Scientist: The target is a DUF2487 family protein from Thermoactinomycetaceae, with the sequence: MRLSSLDQEDWIRWAPYVDTLLLPLYRVRITGKQPDLEEARRVREVAARVERELTGRLLLLPAIPYAAADPGSLLRYVESVAEEVKGDFHHFFLLAPEAYRTWLEPGIDGEGEWLFLPGETDSEPEEQATKISDEIVTRWNENSEE

The starting minibinder is: MKKKDRKRLKKLERNEELIGKRLTNKELIDLFVKEGLSEKAVRKVFSDRGMDNEEQESPISPLVMAHVIEKHLSQ

Folding the sequences together gives this model.
């Protein structure tokens, strides 16, 4: 399910089974009026394909275009969303480029479940989406035998 | 719900080959019946979800539908 295209009747029908949020995020460099949009396009494309592969259990949120240099506000927002949805959703996944790992390091152990997308790779977006989907499926099935 | 049906559904929920597959409602029903679930029970879950048109491409991922059936029958 994608929040941007969801109607209320579909939501009521499927809400009892939707237990996973996916929030894509990417940085936007506006300085010098020369934004690098390739990274943003790749993040959005992979997230859309993941939602298509896992339709019915996952709610795709619109991506966050984060334009500040310091990650602090982003990390506080992520923690706030995780706390807000904790009672209704079993998983809150964040999808970000792998290059962000160092930048996010101070808060990566906090709330949410981070999924990192290799930023520059020969892999096609479809292949990357399937790997992310497989990781989500693995996370879904952890503790199911317990 | 029968314990063997739960195991069958859990097997489908872990099946990587189902990631990204697009099936009709008929094909999806046939998948679950082939795994050993009751056709009557499966068809009722589909009907309750408004998925009665067998020739229509299912609006839901096959792997996720296994989760839906498990949750519905575990009431």
């Amino acid at each position: 399910m994608r929040l941007s295209s969801l109607d209320q009747e579909d939501w009521i029908r499927w809400a009892p089974y939707v237990d996973t949020l996916l929030l894509p995020l990417y940085r936007v460099r506006i300085t010098g009026k020369q934004p690098d949009l390739e990274e943003a396009r790749r993040v959005r494309e992979v997230a859309a394909r993941v939602e298509r592969e896992l339709t019915g259990r996952l709610l795709l949120l619109p991506a966050i275009p984060y334009a500040a240099a310091d990650p602090g506000s982003l990390l506080r927002y992520v923690e706030s969303v995780a706390e807000e949805v904790k009672g209704d959703f079993h998983h809150f996944f964040l999808l970000a480029p792998e290059a962000y790992r160092t930048w996010l390091e101070p808060g990566i152990d906090g709330e949410g479940e981070w999924l990192f997308l290799p930023g520059e790779t020969d892999s096609e977006p479809e292949e990357q989406a399937t790997k992310i989907s497989d990781e989500i499926v693995t996370r879904w099935n952890e503790n199911s035998e317990e | 719900m029968k314990k063997k049906d739960r195991k069958r559904l859990k097997k489908l929920e872990r099946n990587e080959e189902l990631i990204g597959k697009r099936l009709t409602n008929k094909e999806l029903i046939d998948l679950f019946v082939k795994e050993g679930l009751s056709e009557k029970a499966v068809r009722k879950v589909f009907s309750d979800r408004g998925m009665d048109n067998e020739e229509q491409e299912s609006p839901i991922s096959p792997l996720v539908m296994a989760h839906v059936i498990e949750k519905h029958l575990s009431q």

Colleague: All structures and binding changes here are computed rather than measured, reflecting how a prediction model judges each variant's interface.

Scientist: In binder helix 4, Val68 rests against the target's Tyr17. What does V68I do?

Colleague: It scores about level with the parent sequence, which stays unchanged. Isoleucine also reaches target Trp14, but contacts elsewhere are both gained and lost.

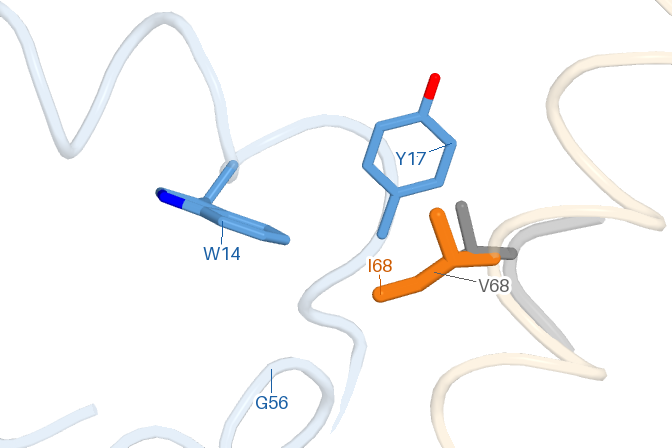
V68I beside target Trp14, Tyr17 and Gly56, with the old side chain gray, the new one orange and target residues blue. Here and below, any dashes link polar atoms that lie close in one sampled model; the description keeps to bonds found in a majority of the models.

Scientist: The binder's loop residue Ile60 touches target Trp14 and Gly56. What about I60E?

Colleague: The predicted effect is strongly negative, and the binder can't be placed reliably. A carboxylate is probably a poor replacement for hydrocarbon against the tryptophan ring.

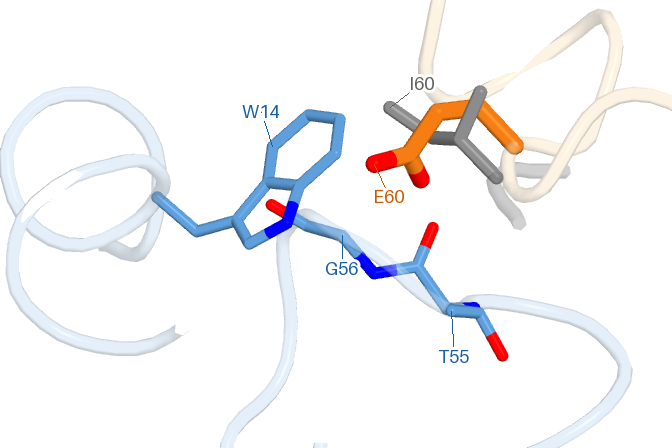
I60E with target Trp14, Thr55 and Gly56.

Scientist: In another binder loop, Glu16 lies against target Asp134, while Ile19 meets target Glu53, Ser133 and Asp134. How do E16L and I19W fare together?

Colleague: This mutant scores below the parent sequence, and its position on the target is uncertain. Either substitution could be responsible.

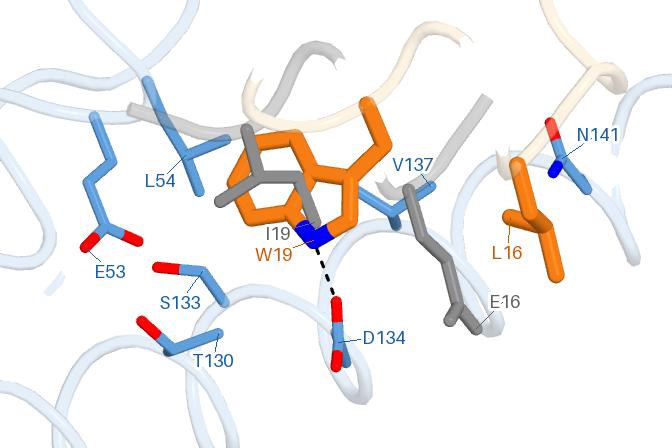
E16L and I19W with target residues including Glu53, Ser133, Asp134 and Val137.

Scientist: His67, in binder helix 4, leans on target Arg57. What happens with H67E?

Colleague: It scores far below the parent sequence, with no dependable binding geometry. Glutamate might seem a natural partner for arginine, but target Asp19 is also nearby and may repel it.

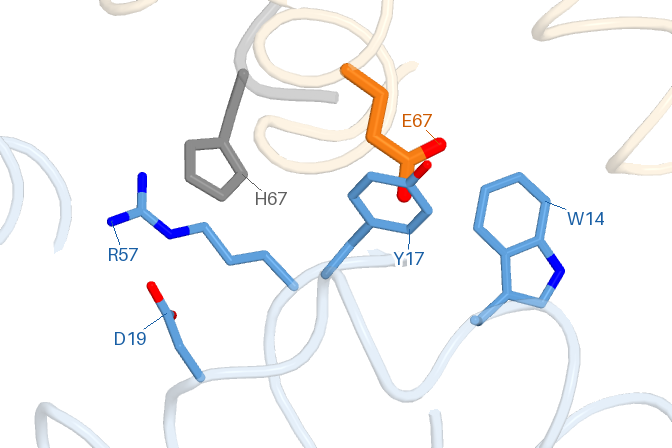
H67E laid onto the parent's pose, with target Trp14, Tyr17, Asp19 and Arg57.

Scientist: The binder's loop residue Gly20 only grazes target Glu53. And G20W?

Colleague: The predicted effect is negative. Tryptophan lies against the target's Arg49 and Arg52, and its backbone hydrogen-bonds to the latter. However, the binder shifts, and its first helix loses contacts with target Asn141 and Ser144, which may outweigh the gains.

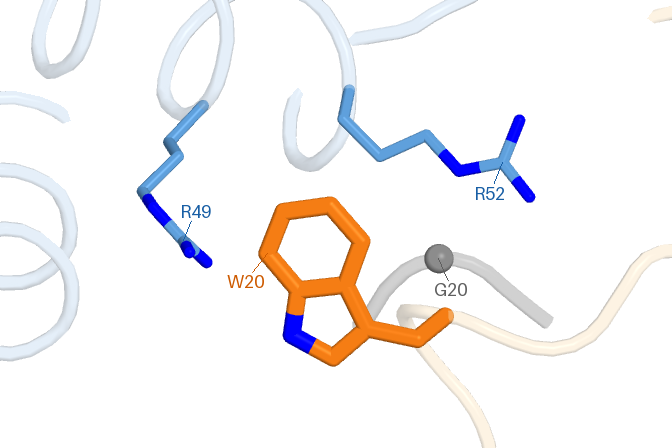
G20W with target Arg49 and Arg52, the old binder laid onto the new pose.

Scientist: What about I19W alone, where the binder's isoleucine meets target Glu53, Ser133 and Asp134?

Colleague: It scores below the parent sequence and leaves the placement uncertain. So this substitution is unfavorable even without E16L, perhaps because a rigid ring fits poorly there.

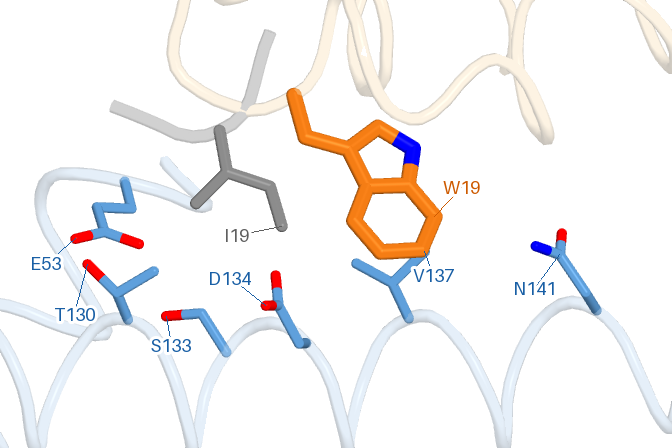
I19W with target residues including Glu53, Ser133 and Asp134.

Scientist: The binder's loop residue Ser61 touches target Leu54 and hydrogen-bonds to the target backbone at Glu53 and Thr55. Suppose S61N comes with H67R, next to target Arg57?

Colleague: The predicted effect is neutral, so neither is kept. Asparagine preserves serine's contacts. The new arginine forms a salt bridge with target Asp19 and bonds to the backbone of target Tyr17, but repulsion from Arg57 may offset that.

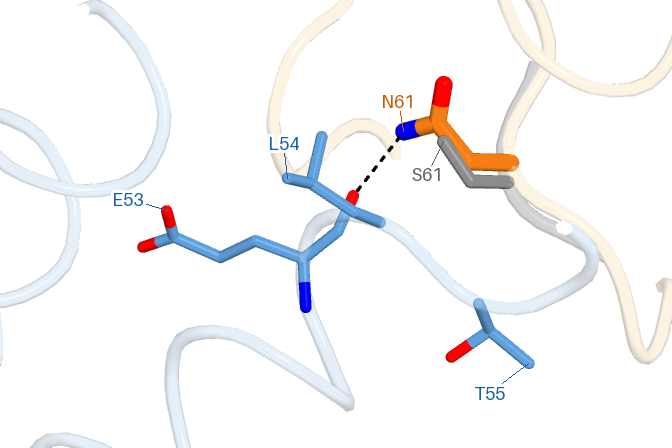
S61N with target Glu53, Leu54 and Thr55.

Scientist: Leu63, in binder helix 4, sits against target Val137 and Trp140. How does L63Y compare?

Colleague: It scores far below the parent sequence, and no trustworthy arrangement emerges. This nonpolar patch may have no room for tyrosine's ring and hydroxyl.

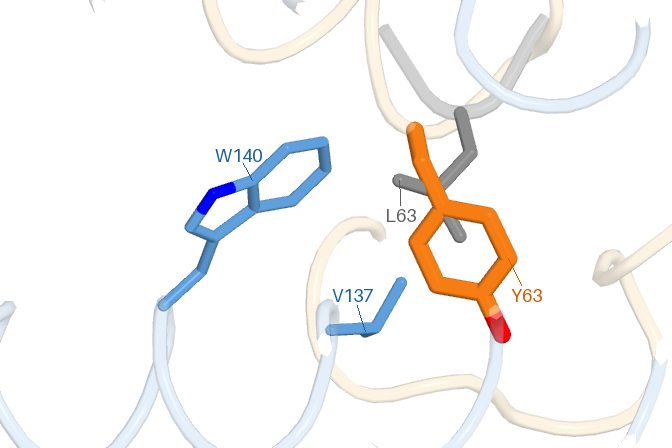
L63Y with target Val137 and Trp140.

Scientist: Back at binder Ile19, beside target Glu53, Ser133 and Asp134, what does I19F give?

Colleague: A strongly negative predicted effect, with the placement unresolved. Phenylalanine fares worse than the larger tryptophan, so shape probably matters more than size alone.

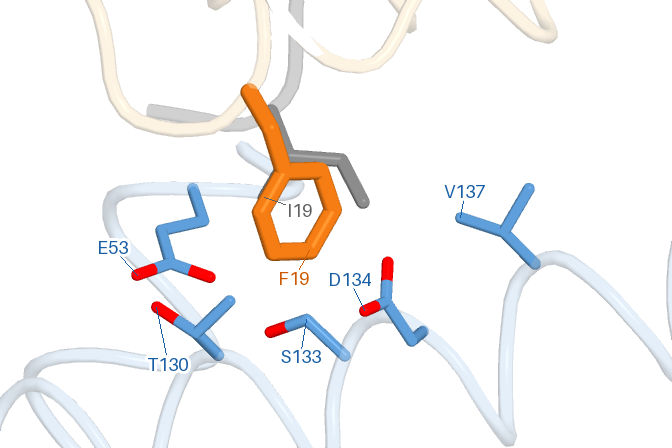
I19F with target residues including Glu53, Ser133 and Asp134.

Scientist: And I60W, at the binder's contact with target Trp14 and Gly56?

Colleague: That mutant scores far below the parent sequence and has no clear docking position. Being hydrophobic is apparently insufficient, and the site may need isoleucine's compact shape.

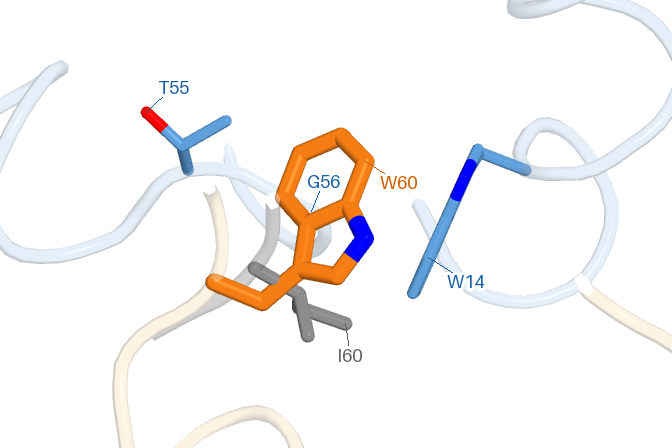
I60W with target Trp14, Thr55 and Gly56.

Scientist: What if H67D replaces the binder's histidine against target Arg57?

Colleague: The predicted effect is strongly negative, and the complex is poorly defined. Both acids do badly here while the arginine-containing mutant holds level, consistent with repulsion from target Asp19.

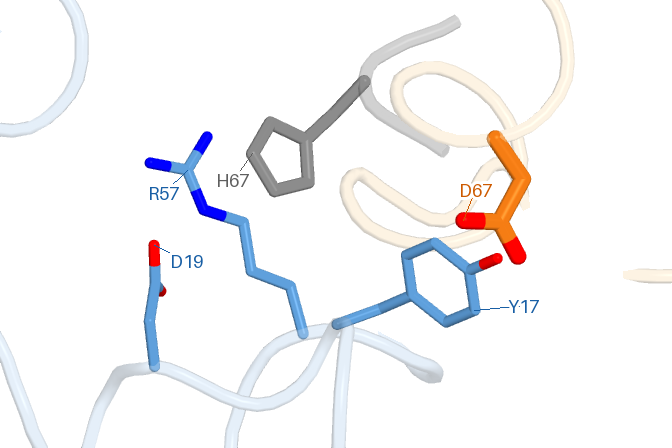
H67D laid onto the parent's pose, with target Tyr17, Asp19 and Arg57.

Scientist: Binder Ile60 contacts target Trp14 and Gly56, and binder Val68 contacts target Tyr17. How about I60Q with V68F?

Colleague: Together they score far below the parent sequence, without a reliable fit. Losing Ile60 is a plausible cause, given its other substitutions, but V68F could contribute.

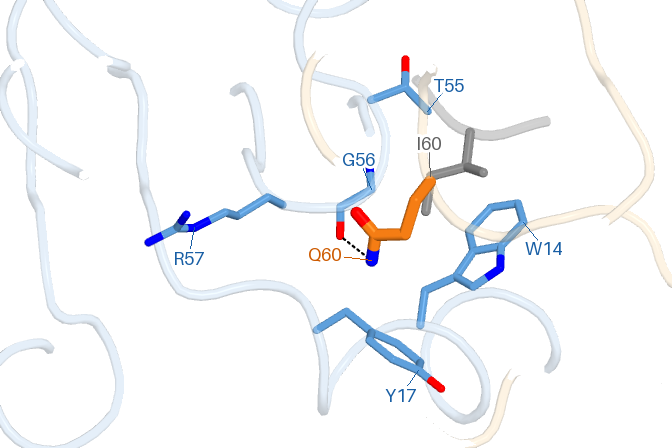
I60Q with target residues including Trp14, Thr55 and Gly56.

Scientist: Binder Glu16 sits against target Asp134, another acid. What does E16K do?

Colleague: It scores far above the parent sequence and takes its place. Lysine makes a salt bridge with Asp134, touches target Val137 and hydrogen-bonds to target Thr138. Replacing repulsion with favorable contacts on this helix likely explains the gain.

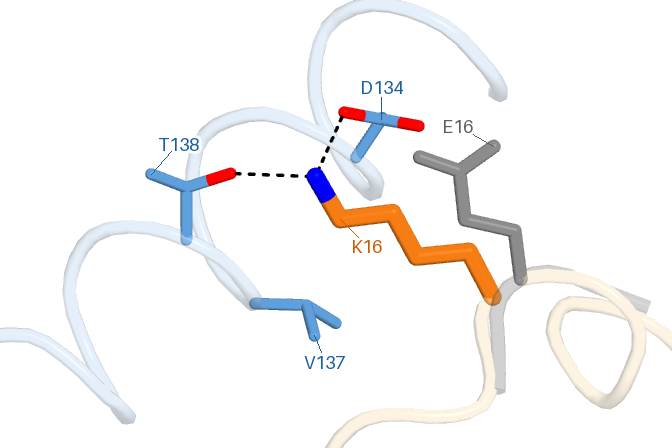
E16K with target Asp134, Val137 and Thr138.

Scientist: Arg14, in binder helix 1, touches target Asn141, while binder Ile60 still meets target Trp14 and Gly56. What about R14D plus I60K?

Colleague: Their predicted effect is strongly negative, and the binding mode becomes uncertain. A charge against Trp14 may be costly, though the two substitutions can't be separated.

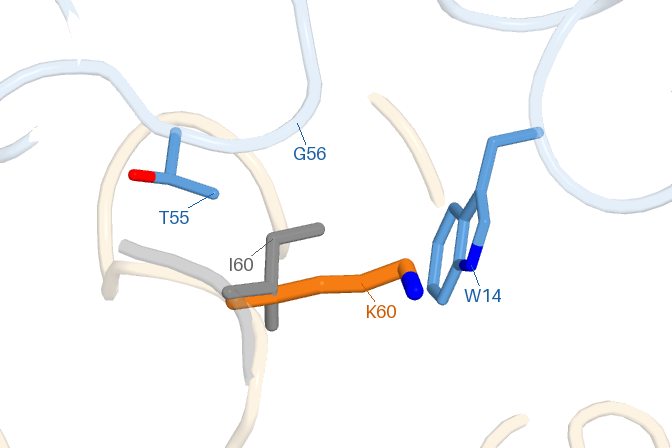
I60K laid onto the parent's pose, with target Trp14, Thr55 and Gly56.

Scientist: The binder's loop residue Pro59 just brushes target Thr55. How does P59D fare?

Colleague: The predicted effect is positive, so it joins E16K in the parent sequence. Aspartate only skims target Arg52 and Thr55. Elsewhere, binder His67 gains a hydrogen bond to the backbone of target Tyr17, while binder Lys16 loses its salt bridge. These contacts don't clearly explain the result.

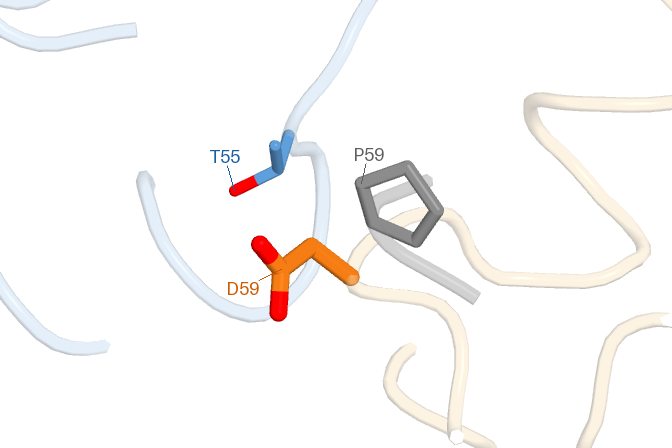
P59D with target Thr55.

Scientist: Arg49, in binder helix 3, and binder Val68 both touch target Trp14 and Tyr17, and the arginine hydrogen-bonds to that tyrosine. What happens with R49L and V68I?

Colleague: The pair scores above the parent sequence, and both are carried forward. Leucine gives up the hydrogen bond but touches both rings, as does isoleucine, which also reaches target Gly56. Nonpolar cover probably suits these aromatics. V68I alone is neutral in the starting sequence, which hints at a role for R49L without isolating it.

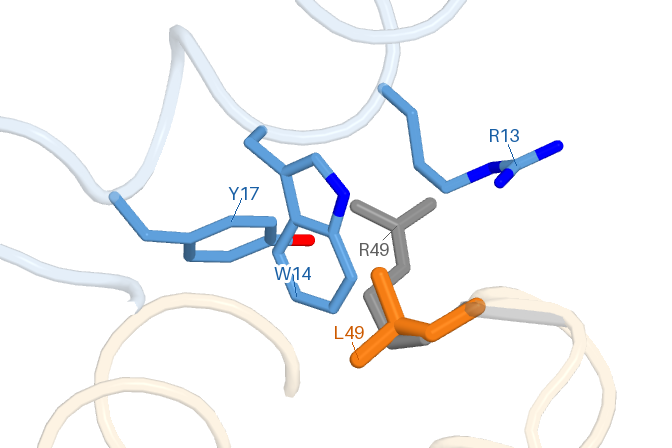
R49L with target Arg13, Trp14 and Tyr17.

Scientist: His72, in binder helix 4, touches and hydrogen-bonds to target Tyr17. And H72F?

Colleague: It scores about even with the parent sequence and isn't kept. Phenylalanine retains the contact without the hydrogen bond, suggesting that bond is dispensable.

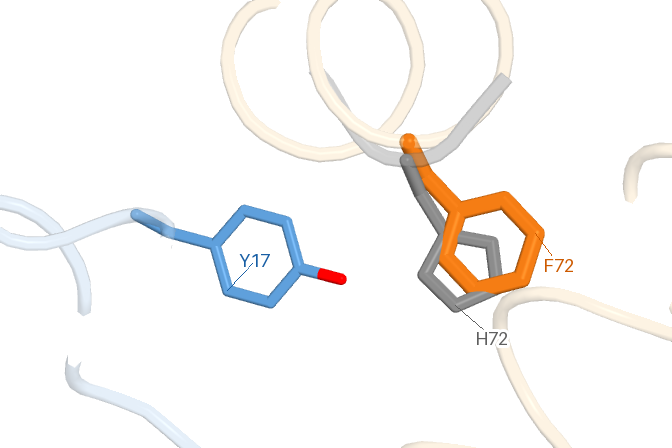
H72F with target Tyr17.

Scientist: Binder Ile19 now meets target Glu53, Ser133, Asp134 and Val137. Val64, in binder helix 4, lies against target Leu54, Gly56 and Arg57. What do I19T and V64Q do together?

Colleague: The predicted effect is strongly negative. Threonine retains only target Glu53, and glutamine touches target Leu54 and Thr55 while losing Gly56 and Arg57. Reduced nonpolar packing is a likely cause, at either position or both.

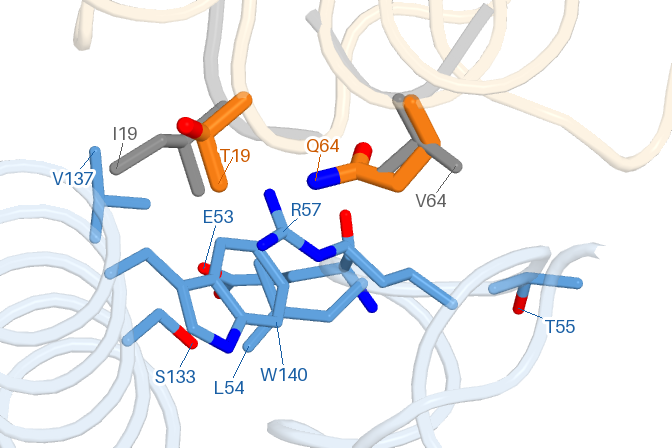
I19T and V64Q with target residues including Glu53, Leu54, Thr55 and Val137.

Scientist: Which design is best overall?

Colleague: The one carrying E16K, R49L, P59D and V68I, which scores far above the start and has a confidently predicted interface: MKKKDRKRLKKLERNKELIGKRLTNKELIDLFVKEGLSEKAVRKVFSDLGMDNEEQESDISPLVMAHIIEKHLSQ

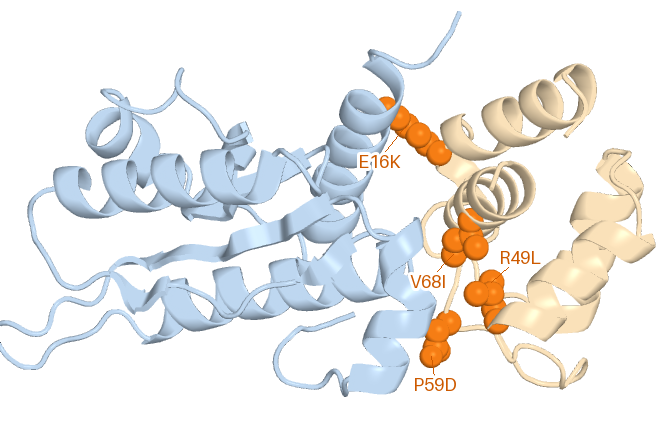
The final complex, with the target pale blue, the binder pale orange and side chains that differ from the start as orange spheres.

Scientist: So what does this target want from a binder?

Colleague: The predictions favor branched, nonpolar side chains across the interface. Binder Ile60 covers target Trp14, while binder Leu49 and Ile68 cover both Trp14 and Tyr17. Binder Leu63 meets target Val137 and Trp140, and binder Ile19 fits between target Glu53 and the helix bearing Asp134. Binder Val64 adds contact around target Gly56, though its own contribution isn't isolated.

Among polar binder residues, they favor lysine at 16, facing target Asp134, and aspartate over proline at 59, for unclear reasons. Histidine suits 67, near target Asp19 and Arg57, while 72 accepts histidine or phenylalanine.

They argue against acids at binder positions 16 and 67, aromatic rings at 19, 60 and 63, and tryptophan at 20. Ile60 looks especially worth preserving, since every mutant that replaces it scores far below its parent sequence.